A nanobody against Flavonifractor plautii SecB

The target was preprotein translocase subunit SecB from Flavonifractor plautii.

Target sequence: MQSSAFQFKTPVMRKAVFQVNEGFQNEDGGIEMPASISTRRCVDDDASTAYVEIEVLVGEKTKKYPFYAAVSYGADFRWKPGTFDGERLERLLSQNAPALLLGYVRVAIATLTNFSPYPSYNLPFVDLTKEMQQNS

Starting nanobody, numbered sequentially along the chain: QVKLQESGGGLVQPGESLTLSCAVSVRISDISYLGWYRQAPGKQREMVASIKEDGGENYLDSVKGRFTVSRDNTKNTVKLQMNSLKPEDTAIYYCNAFKNSPGIFLLYWGQGTQVTVSS

Folding the sequences together gives this model.
Amino acid sequence: MQSSAFQFKTPVMRKAVFQVNEGFQNEDGGIEMPASISTRRCVDDDASTAYVEIEVLVGEKTKKYPFYAAVSYGADFRWKPGTFDGERLERLLSQNAPALLLGYVRVAIATLTNFSPYPSYNLPFVDLTKEMQQNS
Amino acid sequence: QVKLQESGGGLVQPGESLTLSCAVSVRISDISYLGWYRQAPGKQREMVASIKEDGGENYLDSVKGRFTVSRDNTKNTVKLQMNSLKPEDTAIYYCNAFKNSPGIFLLYWGQGTQVTVSS
């Protein structure tokens, strides 16, 4: 196995909120759960490190949806100095790092929602290039 | 498309028992959640009992110990055993199912069956 020049420390959960919406009522059909994703980062170019954090919200605090959930994960990332030009580094921090963190968030959301009276919520595939540009 | 059909409702005296049954048009192993809701006249529909794919059961506090939800995968049915019935249990009872996919829940309701407990 050959390791990447872009690496991370163990991601840490920063926020976990779950709330059932009392009085939820809906008719036959599909309930598309609203979801939003946001990221933030703090970059230290001199140290070749960055902190990256992702937050995902699912549902709303209204009786239109069965529940509301919010989960956030963050991690420190590092790379070998001089390995990546600015464009490659920007893609790593804006796409690869959030994609790694999203895997932790996905599992956390599925787990939290499974404790509810309702089925576990599974986050769909997310286009991080589009979502990050809208939310950054 | 999932179709749900309830049966077993009727008129009973306080303290008696009824068993509701819900026939499901697809294999219930393909359903993440099966449950029972009820709606009394002039009130909002409320969840009474549910059973999830992993066997987890949930009950409305006022029916705990009196009602039992169960599933029969062989017969594609979900049942609600209602013991020690009270006048306040009078309602239309609906079978309900959630089928999930990433990002979306598919929600299905039956037509309902009337349960009347004489006062």

All structures and binding effects here were computed, and only experiments could confirm them.

The first step was L107F, and its predicted binding outlook was strongly negative. In the starting template, the binder's CDR3 residue L107 lay against target N26 and I31, with a backbone hydrogen bond to G29. The variant gave no reliable pose, so how the larger ring sat was unknown.

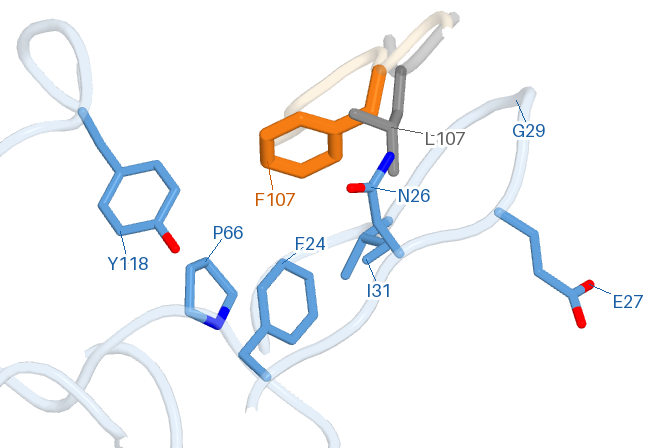
L107F near target F24, N26, G29 and I31, with the old side chain gray, the new one orange and target residues blue. Here and below, any dashes link polar atoms that lie close in one sampled model; only those that persist from model to model count as bonds in the text.

For Y33R+L107Y+Y108H, predicted binding moved sharply downward. Binder Y33 in CDR1 had rested on target P117 and P119, while Y108 only grazed target D28. Arginine may have suited those nonpolar prolines poorly, but the complex could not be modelled with confidence and no replacement could be singled out.

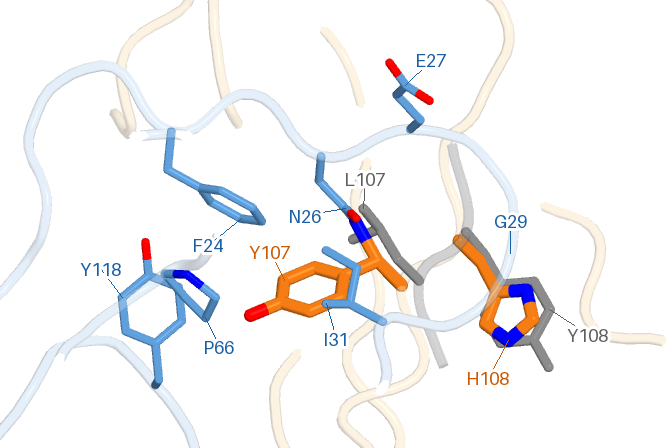
L107Y+Y108H near target N26, G29 and I31.

The Y33D+N100Q+F105I variant was predicted to bind far less tightly than the template. In CDR3, N100 had hydrogen-bonded to the backbone of target S120, and F105 had nestled among target M33, P66, F67, S120 and Y121. No trustworthy pose emerged, though removing the aromatic rings at 33 and 105 plausibly cost packing.

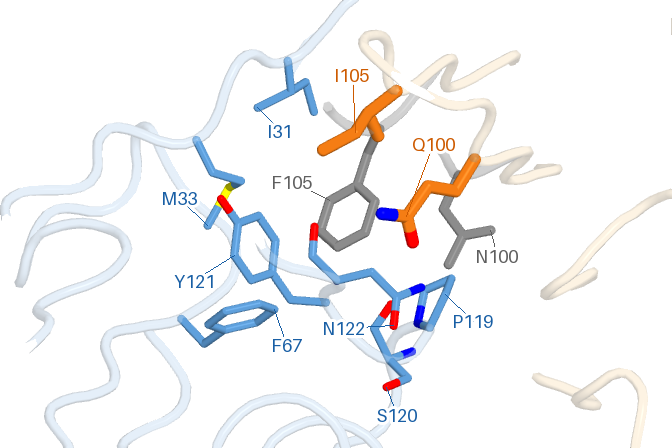
F105I+N100Q laid onto the template's pose, near target M33, F67, S120 and Y121.

N58H had a negative predicted outlook. This CDR2 asparagine had only brushed target S116 and P117. The variant's placement was uncertain, and such marginal contacts did not explain the decline.

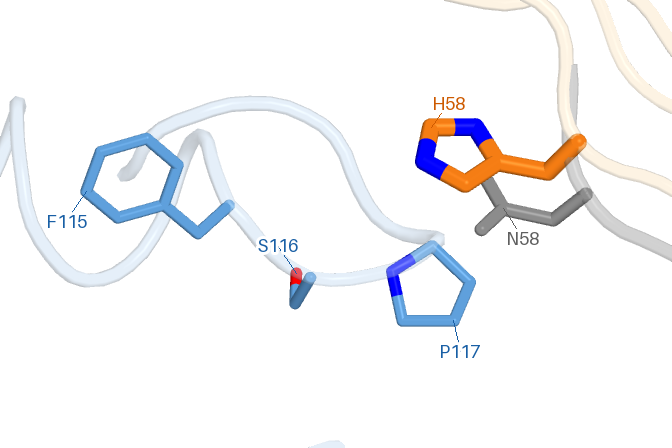
N58H beside target F115, S116 and P117.

With F105Y+L106D+L107F, the computed direction of binding was downward. Binder L106 had just reached target G29 and G30, between neighbors that bonded to the target's backbone. Aspartate there might have been repelled by the acidic target residues E27, D28 and E32, but no dependable pose was available to check this.

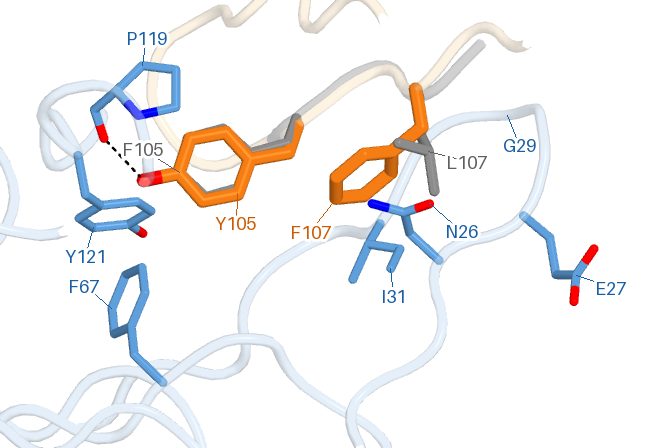
F105Y+L107F near target N26, I31, F67 and Y121.

N58H+N100E+L107F was expected to bind less tightly than the template, again without a credible pose. It combined previously unfavorable replacements with a negative charge where N100 had bonded to the backbone of target S120. Their separate effects could not be resolved.

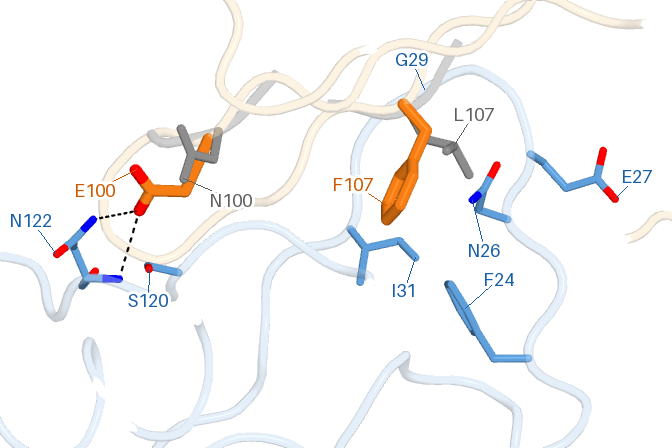
L107F+N100E near target N26, I31, S120 and N122.

The modelled outlook for P102S was strongly negative. The CDR3 proline had leaned on target P124, and the serine variant could not be placed reliably. Proline both offers a nonpolar ring and restricts the backbone, so the loop may have lost shape as well as contact.

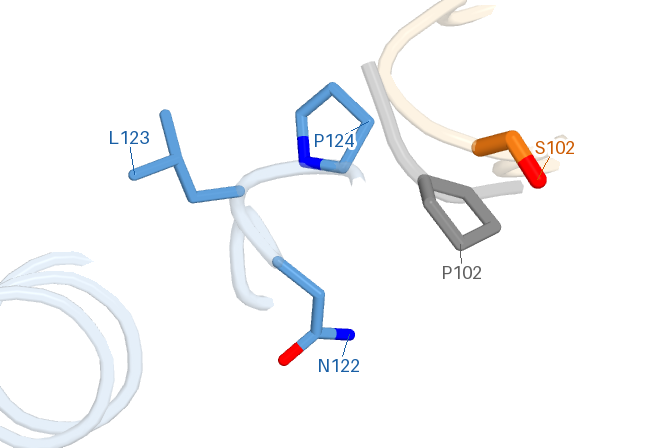
P102S beside target N122, L123 and P124.

P102L+G103I+Y108I sent predicted binding steeply downward, leaving no convincing pose. Besides removing the proline, it replaced binder G103, whose backbone had hydrogen-bonded to that of target M33 and N122. A branched side chain could have crowded this close approach, although G103I was not tested alone.

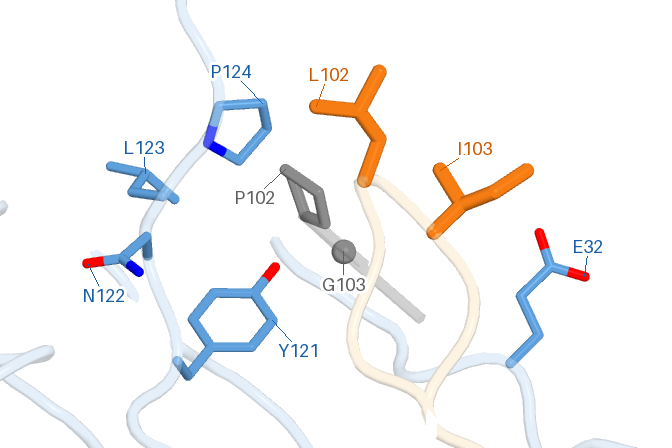
G103I+P102L near target E32, N122 and P124.

S50V+P102N+F105H was computed to bind far less tightly than the template. S50 in CDR2 had hardly met target P117, whereas the other replacements put more polar groups against target P124 and into the hydrophobic site around M33 and F67. That mismatch was a possible cause, though the pose was unresolved.

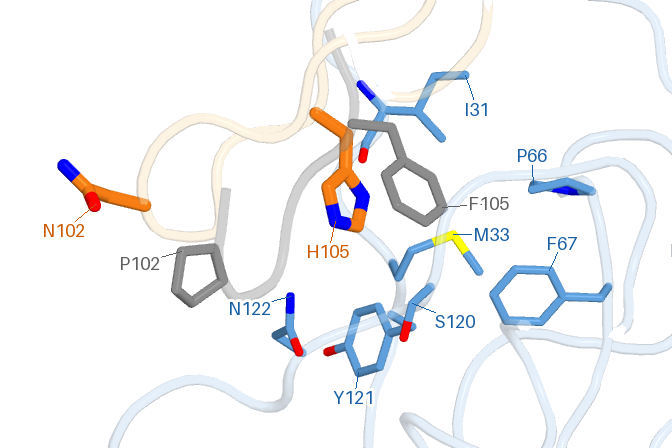
F105H+P102N laid onto the template's pose, near target M33, F67, Y121 and N122.

K52A carried a strongly negative predicted outlook and gave no reliable complex. The CDR2 lysine had hydrogen-bonded to the backbone of target N114 and S116, at the end of a helix. Carbonyl oxygens there suit a positively charged donor, which alanine could not supply, so the lysine probably served as an anchor.

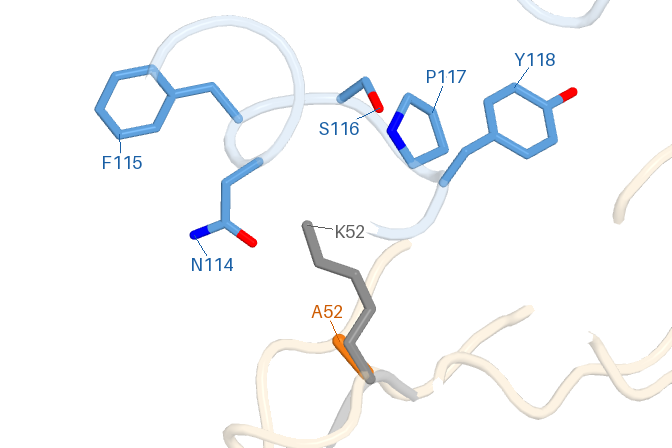
K52A laid onto the template's pose, near target N114, S116 and Y118.

For K52S+D54E+F98M, modelled binding went sharply downward, with no secure pose. Binder D54 had only skimmed target N114, and F98 in CDR3 had covered target Y118 and P119. Given the K52A result, losing the lysine may have been explanation enough.

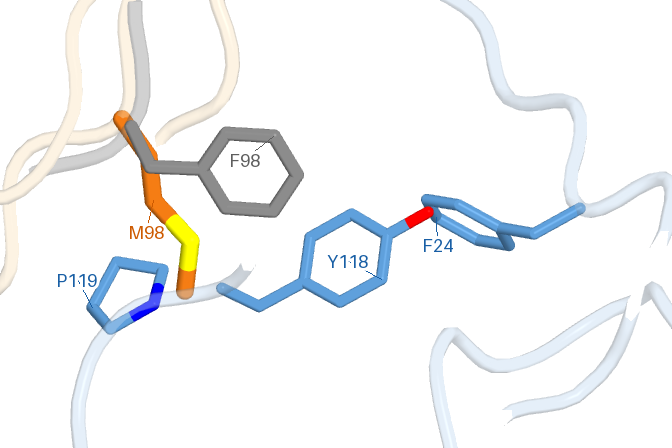
F98M laid onto the template's pose, near target F24, Y118 and P119.

F98M+N100M+F105Y was predicted to bind more tightly and became the template. M98 kept the contacts with target Y118 and P119. M100 traded the bond to target S120 for packing against Y121 and N122. Y105 stayed in the hydrophobic site, kept its backbone bond to target I31 and added a hydrogen bond to the backbone of P119, presumably through its hydroxyl.

Elsewhere, binder Y33 gained contact with target Y118, P102 with N122, and L107 with G29, while binder S32 lost P119 and W109 lost some hold on E27 and D28. Flexible methionines and an added polar anchor may have improved the fit, but none was isolated. F98M and F105Y had each appeared in unfavorable combinations, so those results had not ruled them out.

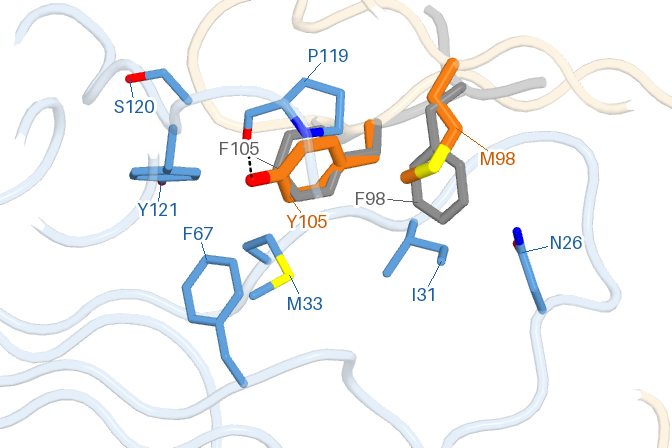
F105Y+F98M near target I31, M33, F67, P119 and Y121.

Y105D had a strongly negative computed outlook, and its pose was indeterminate. It removed the ring that had lain against target M33, P66, F67, P119 and Y121. A short, charged side chain would probably have left that site unfilled while being costly to bury.

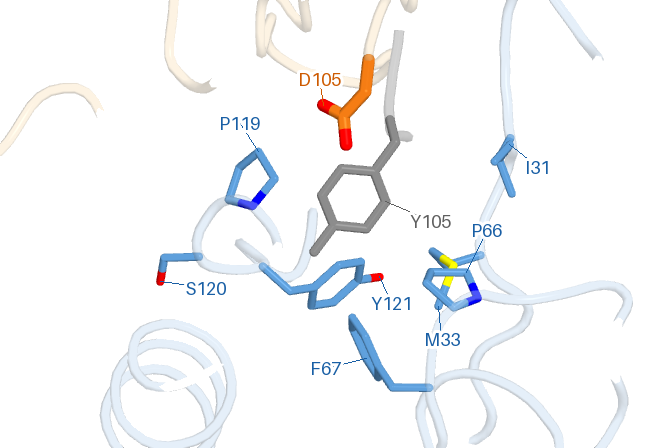
Y105D laid onto the template's pose, near target M33, P66, F67 and Y121.

When L107F was tried on this template, predicted binding moved upward, and the replacement was carried forward. Leucine had touched target N26, G29, G30 and I31. Phenylalanine gave up packing on the glycines, kept the rest along with the backbone bond to G29, and reached aromatic target residues F24 and Y118.

Binder S32 regained target P119, Y105 met Y118 and W109 bonded to N26, while binder Y33 lost P117 and Y118, and Q44 lost its bond to Q25. Aromatic packing plausibly helped. Since the same replacement had been strongly unfavorable in the starting design, its value apparently depended on the changes at 98, 100 or 105.

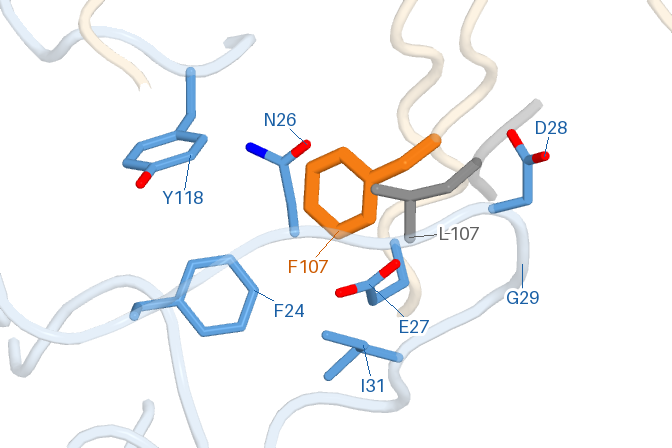
L107F near target F24, N26, I31 and Y118.

Taken alone, Y33V was expected to bind more tightly than the template, and it was adopted. Tyrosine had by then packed only on target P119, and valine did the same. The contacts did not explain the gain, though a compact nonpolar group seemed sufficient against the proline.

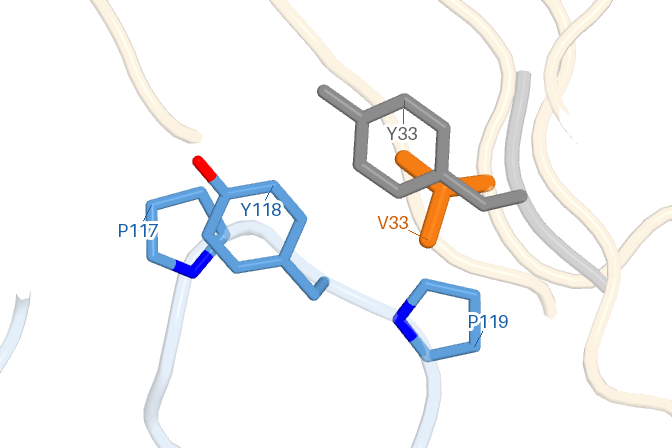
Y33V beside target P117, Y118 and P119.

The predicted outlook for G103D+Y105W+Y108R was strongly negative. D103 lost glycine's backbone bonds to target M33 and N122. W105 kept the packing but not the bond to target P119, and R108 stayed peripheral. Binder M100 and P102 also lost target N122, and P102 lost P124, suggesting that this part of the loop had been displaced.

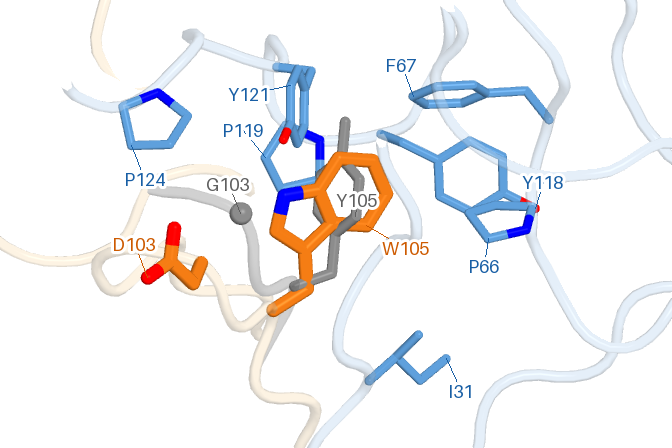
Y105W+G103D near target I31, F67, P119 and P124.

With S32T+P102I+L106F, computed binding went downward. T32 still met target P119, and F106 and I104 gained target G30 and I31 respectively. However, I102 left target N122 and scarcely reached P124, binder G103 lost its bond to N122, and Y105 lost P66. This again suggested that proline supported the loop, although other replacements were present.

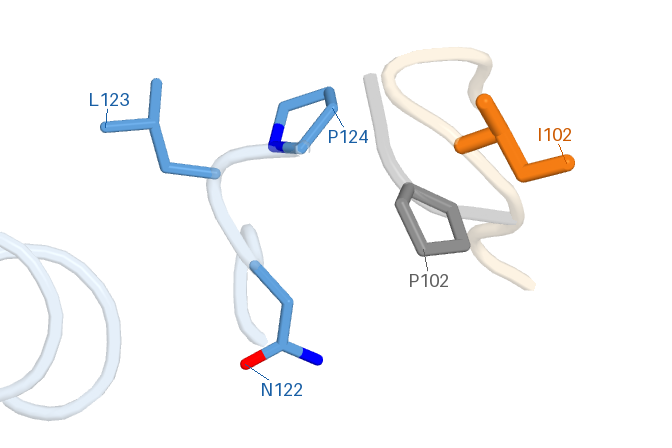
P102I beside target N122, L123 and P124.

Y108F was predicted to bind about as tightly as the template, which was retained. Either ring made only glancing contact with target D28, so the hydroxyl appeared to matter little.

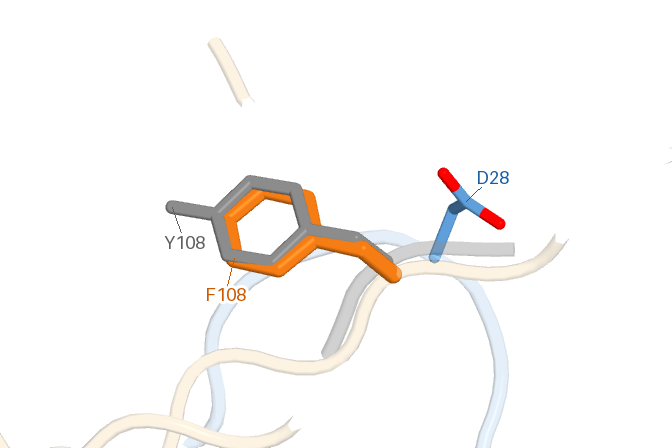
Y108F beside target D28.

The best design overall carried Y33V+F98M+N100M+F105Y+L107F. It had a confidently modelled interface and was predicted to bind far better than the starting nanobody.

Final sequence: QVKLQESGGGLVQPGESLTLSCAVSVRISDISVLGWYRQAPGKQREMVASIKEDGGENYLDSVKGRFTVSRDNTKNTVKLQMNSLKPEDTAIYYCNAMKMSPGIYLFYWGQGTQVTVSS

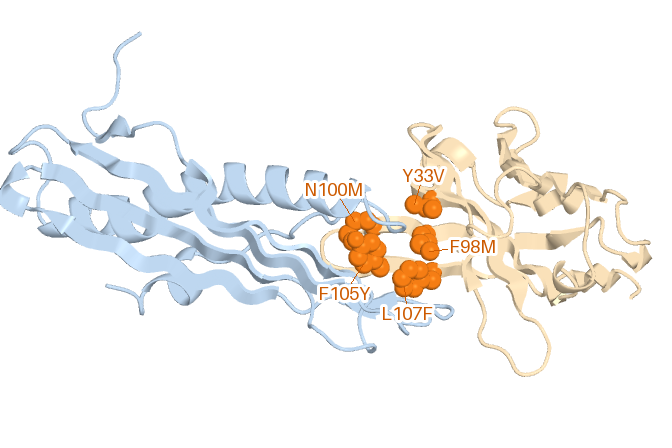
The final complex, with the target pale blue, the binder pale orange and side chains that differ from the start as orange spheres.

The predictions favored a CDR3 that bonded backbone to backbone with target G29, I31, M33 and N122 through binder positions 107, 105 and 103. They favored tyrosine at 105, filling the site around target M33, P66, F67 and Y121 while bonding to P119, and phenylalanine at 107 against F24 and I31, but only once M98, M100 and Y105 were present. Nonpolar side chains suited target Y118 to P124: valine at 33, methionines at 98 and 100, and proline at 102. K52 supplied a donor to the backbone around target N114 and S116, and framework W109, never varied, met N26 to D28.

The predictions argued against shortening K52, replacing P102, putting aspartate at 105 or histidine at 58 and, on evidence from combinations only, adding a side chain at 103 or a charge at 33.